# Mutating an antibody Fv against a DUF771 domain-containing protein

Target, a DUF771 domain-containing protein (residues written without a prefix): METTLKINPEITITLPEDKVIVDRSEYEQLKREADYRGLWDVTELKNRYHRDKEWFKRNVFSPYERELRDRIVMYPHGGKSSYLCKPIPFDDFVQSHFPEISKRAEK

Starting Fv (heavy and light chains prefixed H: and L:, each numbered sequentially): VH: QVQLVQSGAEVKKPGASVKVSCKAFGYTDTNVFIHWVRQAPGQGLEWVGWIYISDGDTNYAQKFQGRVTMTRDTSISTAYMELSRLRSDDTAVYYCARTAPGLPSSAGFAYWGQGTMVTVSS VL: DIQMTQSPSSVSASVGDRVTIACRASQSVEFHVNWYQQRPGKAPQLLIYAADDLASGVPSRFSGSGSGTDFTLTINSLQPEDFATYYCQQLHGYSDTFGGGTKLEIK

In silico complex, binder last:
């Protein structure tokens, strides 16, 4: 493999410029993900859950590290890096563990 | 109340394989590690490995690498441990274990199966 | 693998005694140490997790302490049902290790 190069044949695609064709299931997945694009940093966690970085570190990231690290959450590597979360799996994780996370937080 | 129920005792000859099952009742969460721990007669506890039920990821103790395989079937809430090329020193009770529902793996193993005796003799 | 050195291997004690069991990790395991009690013919039962947190239903005469490499389990005012074998366990990172066990016998 290589490059490839450059090719410049004229290609005509006749769909209207503002239309594409997708499978219904893919369309429904994209709608669900529209609110959950990219990775969530701690600022996004604060906006969505009204809890700061230290709350999440103490009550979620540290106790559930085996479940979260490199599956759902990228943990900080060194001093300047931050937690980055996969939005949908992280929210699902937090909701499913919410009773125990809440009890832990009130200790 | 989580309950872990294991398959029955097995008697095997050296060189054979054994597959032990661990079925969960009372709670069917998938964000859980199922651990396998063995205990030879009169001896201490020895960790064999874990399987994460959500994605099937595994980690095995170095001693068992290449001889153990852990799998799960989430549709029936069952985890499996298969140990191959059995030797007489694999004779032990094999336990499955997990944390309490909703608690992290760091919270220790609150629930244990009843144990499965595997006897390897010629 | 992290080694867990548990001492003593056995203890003779009387009802009412205070017993301390030690466990040392070959490298830091932070607070990721658990303690189990095992009676003959039974599966182990969790006593202490995260070095010093008492598991549900465990009597308050049991306590744990330590961090890093040195950990202890203490039983205050030993009761007849406490004569059993005790194991420490580290679960730092992705591999687990049990200590060799301590058999607590009635004097």
């Amino acid at each position: 493999m290589e490059t490839t190069l450059k090719i410049n044949p004229e290609i005509t695609i006749t769909l209207p410029e503002d239309k594409v064709i997708v499978d219904r299931s893919e369309y429904e997945q994209l709608k669900r993900e529209a609110d959950y694009r990219g990775l969530w940093d701690v600022t996004e966690l604060k906006n969505r859950y009204h809890r700061d970085k230290e709350w999440f570190k103490r009550n979620v990231f540290s106790p559930y590290e085996r479940e979260l690290r490199d599956r759902i959450v990228m943990y900080p590597h060194g001093g300047k890096s931050s937690y980055l979360c996969k939005p949908i799996p992280f929210d699902d994780f937090v909701q499913s563990h919410f009773p125990e996370i809440s009890k832990r937080a009130e200790k | 109340q989580v309950q872990l129920v294991q398959s029955g005792a097995e008697v095997k000859k050296p060189g054979a394989s054994v597959k032990v099952s661990c079925k969960a009742f009372g709670y069917t969460d998938t964000n859980v590690f199922i651990h396998w721990v063995r205990q030879a007669p009169g001896q201490g506890l020895e960790w064999v490995g874990w399987i994460y039920i959500s994605d099937g990821d595994t980690n095995y103790a170095q001693k068992f690498q290449g001889r153990v395989t852990m799998t799960r079937d989430t549709s029936i809430s069952t985890a499996y441990m298969e140990l191959s090329r059995l030797r007489s020193d694999d004779t032990a009770v094999y336990y499955c274990a997990r944390t309490a529902p909703g608690l992290p793996s760091s919270a220790g193993f609150a629930y244990w199966g009843q144990g499965t005796m595997v006897t390897v003799s010629s | 693998d992290i080694q867990m050195t548990q001492s003593p291997s056995s203890v003779s004690a009387s009802v009412g005694d205070r017993v301390t069991i030690a466990c040392r990790a070959s490298q830091s395991v932070e607070f990721h140490v658990n303690w189990y009690q095992q009676r003959p013919g039974k599966a182990p039962q969790l006593l202490i997790y995260a070095a010093d947190d008492l598991a549900s239903g465990v009597p308050s005469r049991f306590s744990g302490s330590g961090s890093g490499t040195d950990f202890t389990l203490t039983i205050n005012s030993l009761q007849p049902e406490d004569f059993a074998t005790y194991y420490c366990q580290q679960l730092h990172g992705y591999s687990d290790t049990f200590g060799g066990g301590t058999k607590l016998e009635i004097k």

All structures and effects of mutations described here were computed, not measured.

## Variant 1: L:H32L

With L:H32L, computed binding went up. The histidine in CDR-L1 had made no consistent contact, and the leucine only brushed target S62. Elsewhere, H:S106 settled against P63, L:F31 met S62, and L:Y94 gained a hydrogen bond to the R69 backbone, while contacts from H:Y52 to E67 and H:G102 to Y64 were lost. The benefit may have come from this wider adjustment. The mutation was carried forward.

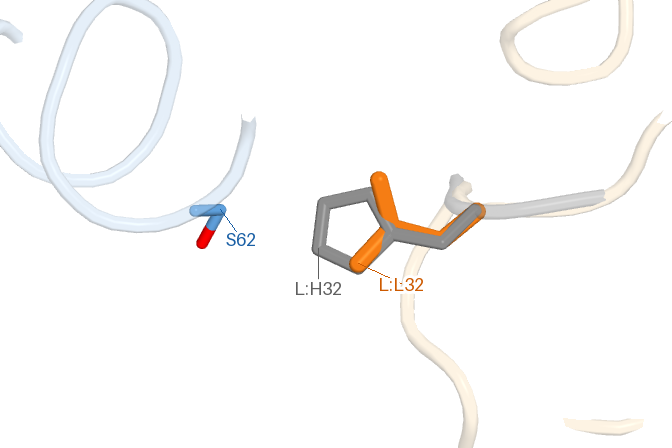
L:H32L beside target S62, with the old binder laid onto the new pose, the old side chain gray, the new one orange and the target blue. Here and below, any dashes link polar atoms that lie close in one sampled model; the text goes by what most predictions agree on, which may be fewer bonds.

## Variant 2: H:F33E/L:E30Q/L:S95Y

The combination H:F33E/L:E30Q/L:S95Y sent computed binding far below that of the best design so far, and no reliable pose emerged. H:F33 in CDR-H1 had rested against R66 and E67, L:E30 had hydrogen-bonded to S62, and L:S95 had grazed R66. Replacing an aromatic ring with a negative charge beside E67 was a plausible cause, although the three effects were not separated.

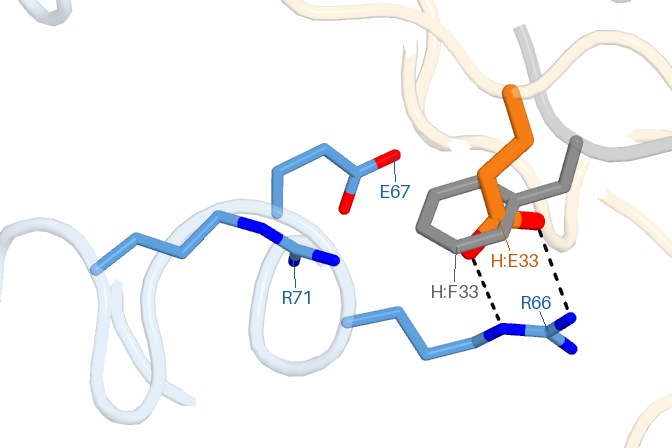
H:F33E with target R66, E67 and R71.

## Variant 3: H:Y52E

Computed binding went down sharply with H:Y52E. This CDR-H2 tyrosine had lain against R71, and without it the complex could not be modelled with confidence. Glutamate can pair with arginine, but R71 already had acidic partners in H:D55 and H:D57. A broad ring to lie against probably served it better than a third carboxylate.

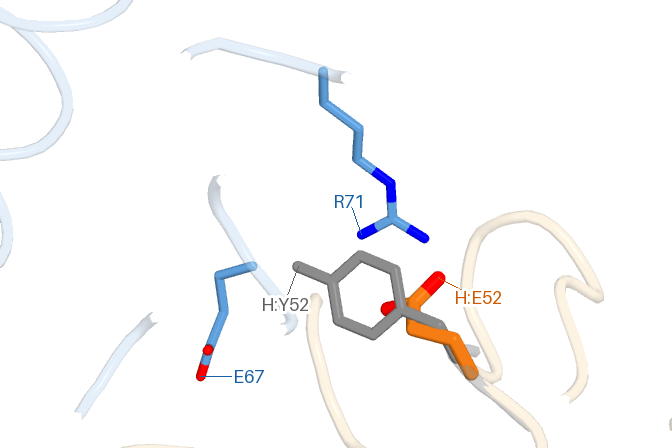
H:Y52E with target E67 and R71.

## Variant 4: H:D29S/L:D53L/L:Y94N

Together, H:D29S/L:D53L/L:Y94N brought computed binding down steeply and left the pose uncertain. H:D29 had made no lasting contact, but L:D53 in CDR-L2 had formed salt bridges with R104 and K107. L:Y94 in CDR-L3 had covered R66 and R69 and hydrogen-bonded to the R69 backbone. Losing either the charge or the large ring could have accounted for the drop.

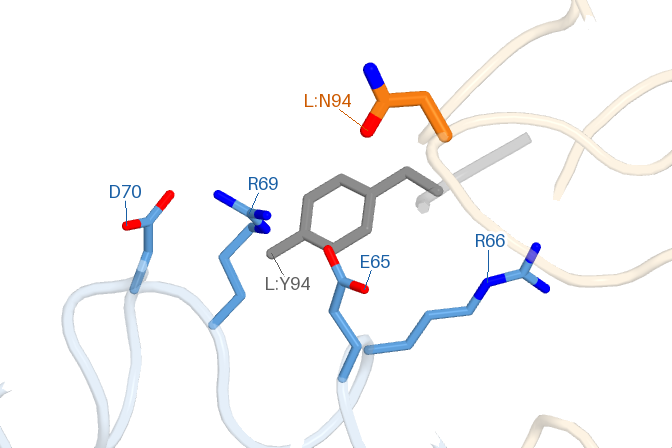
L:Y94N with target E65, R66, R69 and D70.

## Variant 5: L:S95W

L:S95W left computed binding about level. Serine and tryptophan both made only glancing contact with R66, which suggested that this CDR-L3 position had room for bulk but little use for it. Variant 1 remained the best design so far.

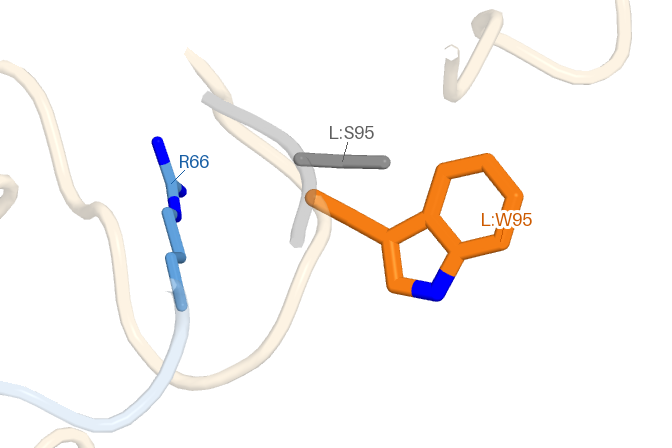
L:S95W beside target R66.

## Variant 6: H:G102R/H:S105L/L:F31E

Computed binding was essentially unchanged by H:G102R/H:S105L/L:F31E. In CDR-H3, the new arginine reached target S96, H97 and P99, formed a salt bridge with E100, and hydrogen-bonded through its backbone to Y64. H:L105 kept the serine's packing against R66 and its backbone bond to E67, but lost the side-chain bond to E67.

L:E31 gave up the phenylalanine's contacts with S62 and R104, and the links from H:S106 to P63 and L:E30 to S62 also disappeared. Gains and losses may have cancelled, and none of the mutations was kept.

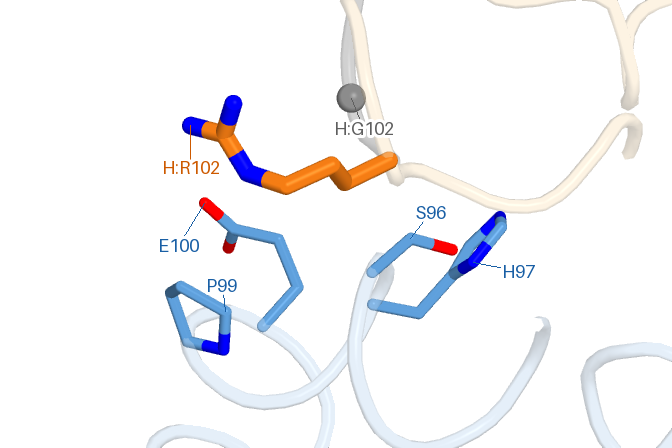
H:G102R with target S96, H97, P99 and E100.

## Variant 7: L:D53L

On its own, L:D53L drove computed binding far down, with no dependable pose. Leucine resembles aspartate in shape but has no charge, so it could not replace the salt bridges to R104 and K107. This mutation was enough to produce a loss like that of variant 4, though that did not show the other two mutations there to be harmless.

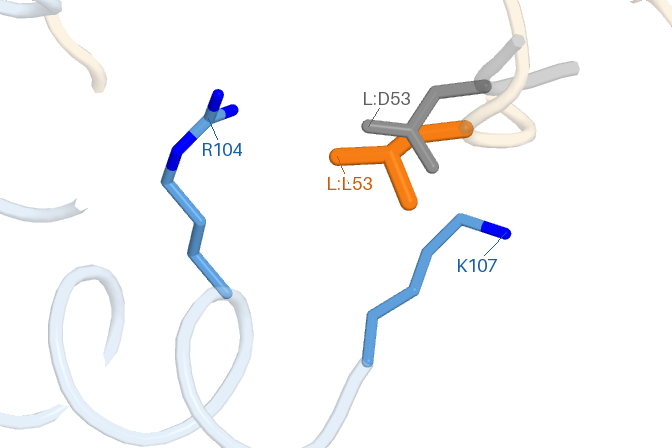
L:D53L with target R104 and K107.

## Variant 8: H:F33L/H:W50Y/H:S106R

After H:F33L/H:W50Y/H:S106R, computed binding went down heavily and the Fv could not be placed reliably. The first two mutations shrank side chains beside R66, which H:W50 had only skimmed. The third put a long, charged residue where a serine had fitted against P63 and hydrogen-bonded to its backbone. Weaker packing, crowding or repulsion from R66 could each have contributed.

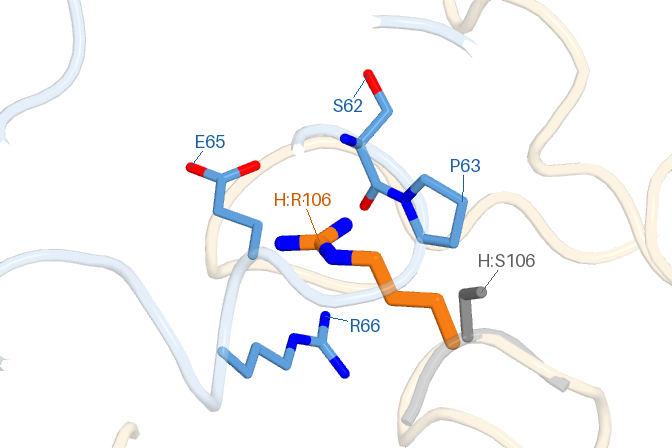
H:S106R with target S62, P63, E65 and R66.

## Variant 9: L:L91A

Computed binding went up by a large margin with L:L91A. This CDR-L3 position hydrogen-bonded to R66 through its backbone both before and after the mutation. With alanine present, L:S95 added another backbone bond to R66, and L:L32 rested more fully on S62. The smaller side chain perhaps let the light-chain loops seat more closely. This variant became the best design so far.

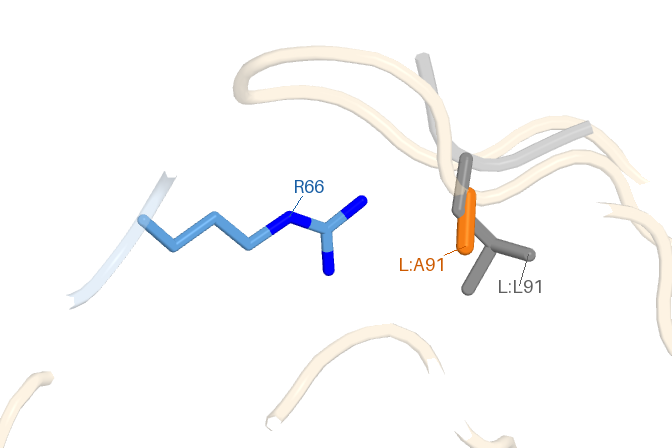
L:L91A beside target R66.

## Variant 10: L:E30D/L:F31Y/L:D96S

L:E30D/L:F31Y/L:D96S took computed binding a long way down and gave no trustworthy pose. Previously, L:E30 had hydrogen-bonded to S62, L:F31 had leaned on P63 and R104, and L:D96 had formed a salt bridge with R66. Removing the countercharge of such a closely held arginine was a likely cause, but the shorter acid or the added hydroxyl in CDR-L1 might also have mattered.

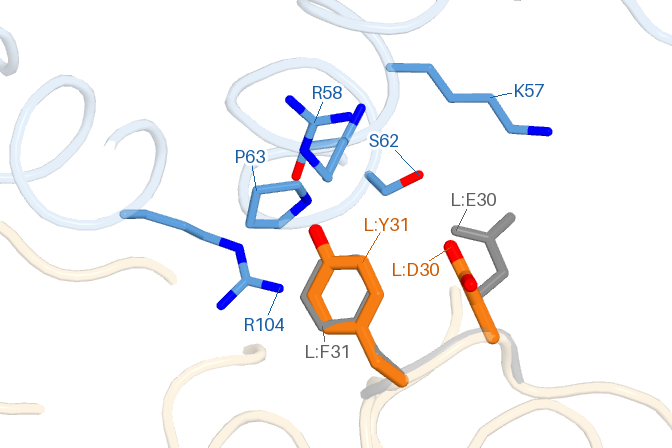
L:F31Y and L:E30D, laid onto the earlier design's pose, with target K57, R58, S62, P63 and R104.

## Variant 11: H:L103S/L:F31Y/L:Y94L

With H:L103S/L:F31Y/L:Y94L, computed binding went up. L:Y31 kept the contact with R104, lay against R58 and hydrogen-bonded to the R58 backbone, something a phenylalanine ring cannot do. L:L94 still covered R66 and R69 but lost the bond to the R69 backbone. H:S103 gave up the leucine's packing against E100 and only grazed E67, while H:S106 gained a backbone-to-backbone bond with P63.

The new tyrosine offered a reasonable explanation, but no variant isolated its effect. All three mutations were carried forward.

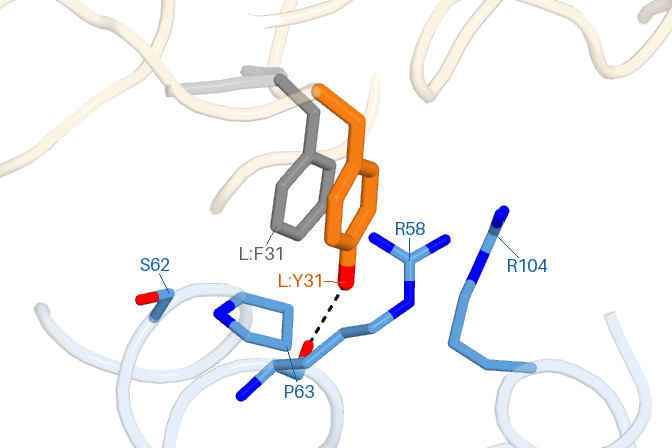
L:F31Y with target R58, S62, P63 and R104.

## Variant 12: H:D57E/L:L94I/L:D96N

Computed binding went down greatly with H:D57E/L:L94I/L:D96N, and the pose became unreliable. The mutations lengthened an acid paired with R71, moved the branch point of a side chain lying on R66 and R69, and neutralized the salt-bridge partner of R66. As in variant 10, the lost charge at L:96 was a possible cause that could not be separated from the others.

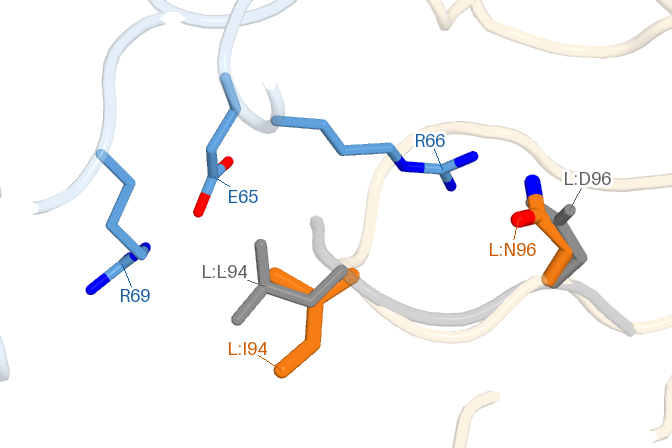
L:L94I and L:D96N, laid onto the earlier design's pose, with target E65, R66 and R69.

## Variant 13: H:S105I

The single mutation H:S105I pushed computed binding far down. Isoleucine still touched R66, but both hydrogen bonds to E67 vanished, as did the backbone-to-backbone bond between H:S106 and P63. Leucine had kept the backbone bond to E67 in variant 6, albeit among other changes, so size alone seemed an incomplete explanation. Isoleucine branches closer to the backbone and may have distorted the loop.

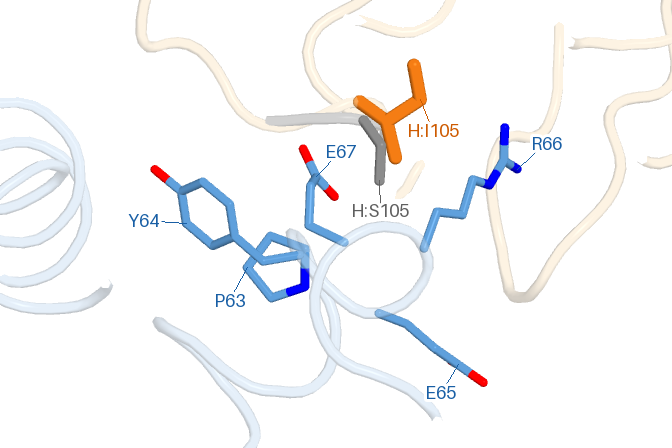
H:S105I with target P63, Y64, E65, R66 and E67.

## Variant 14: H:G102Y

H:G102Y moved computed binding down. The glycine had lightly touched target H97 and E100, and tyrosine added only a faint contact with Y64. These contacts did not explain the loss. Unlike the arginine in variant 6, the ring may have restricted the loop without gaining interactions in return.

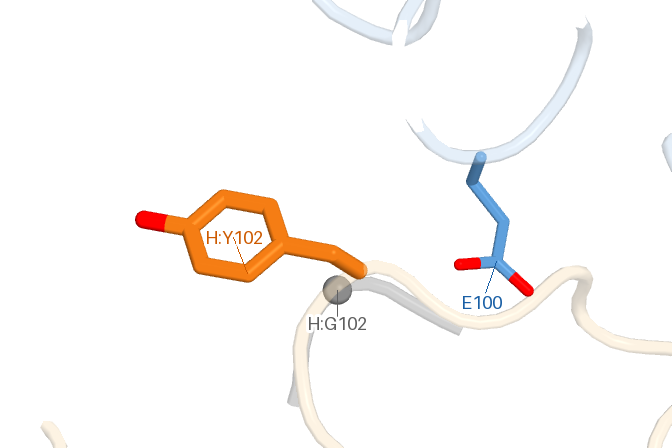
H:G102Y beside target E100.

## Variant 15: H:Y52W/H:D55E/L:D96W

For H:Y52W/H:D55E/L:D96W, computed binding went down severely, and no convincing pose was found. Two partners of R71, the ring at H:52 and the acid at H:55, were enlarged, while a bulky neutral ring replaced the acid paired with R66. Either arginine site, or both, could have been disrupted.

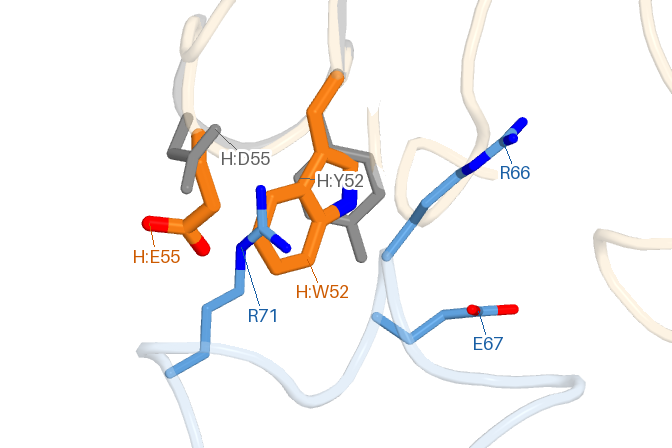
H:Y52W and H:D55E, laid onto the earlier design's pose, with target R66, E67 and R71.

## Variant 16: H:F33I/H:Y52H/L:D53G

H:F33I/H:Y52H/L:D53G brought computed binding down markedly. H:I33 retained contact with R66 but not E67, and H:H52 still lay against R71. L:G53 lost both salt bridges and merely brushed K107. Elsewhere, L:E30 gained a salt bridge with K57, and H:S106 lost its backbone-to-backbone bond with P63. Given variant 7, the missing aspartate probably explained at least part of the drop.

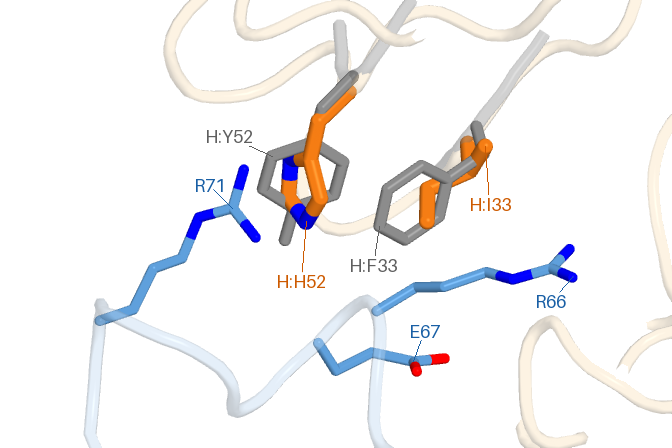
H:F33I and H:Y52H with target R66, E67 and R71.

## The final design

Variant 11 was the best overall, with computed binding far above that of the start and a confidently predicted interface. It carried H:L103S/L:F31Y/L:H32L/L:L91A/L:Y94L.

Final sequence: VH: QVQLVQSGAEVKKPGASVKVSCKAFGYTDTNVFIHWVRQAPGQGLEWVGWIYISDGDTNYAQKFQGRVTMTRDTSISTAYMELSRLRSDDTAVYYCARTAPGSPSSAGFAYWGQGTMVTVSS VL: DIQMTQSPSSVSASVGDRVTIACRASQSVEYLVNWYQQRPGKAPQLLIYAADDLASGVPSRFSGSGSGTDFTLTINSLQPEDFATYYCQQAHGLSDTFGGGTKLEIK

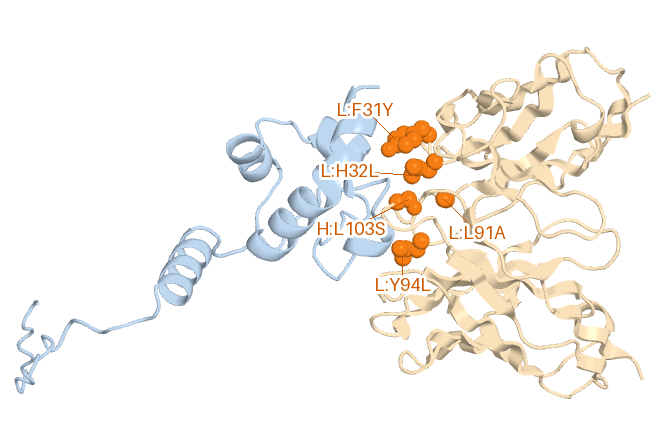
The final complex, with the target pale blue, the binder pale orange and side chains that differ from the start as orange spheres.

## What this target wants from a binder

The predictions favored a binder that surrounded target R66, with packing from H:F33, H:W50, H:S105 and L:L94, backbone hydrogen bonds from L:A91, L:G93 and L:S95, and a negative charge at L:D96. They also favored acids at two other basic sites: H:D55 and H:D57 beside the H:Y52 ring at R71, and L:D53 at R104 and K107, with L:D52 also pairing with K107.

Small residues suited L:91, where alanine gave the largest predicted gain, and H:105 and H:106, where serines bonded to E67 and P63. Nonpolar H:P104 and L:L32 covered the target loop from S62 to Y64, and L:Y31 reached R58.

The clearest changes to avoid, each lowering computed binding on its own, were leucine at L:53, glutamate at H:52, isoleucine at H:105 and, less severely, tyrosine at H:102. Every variant that replaced H:F33 or L:D96 was also predicted to bind far more weakly, although those positions were only changed alongside others.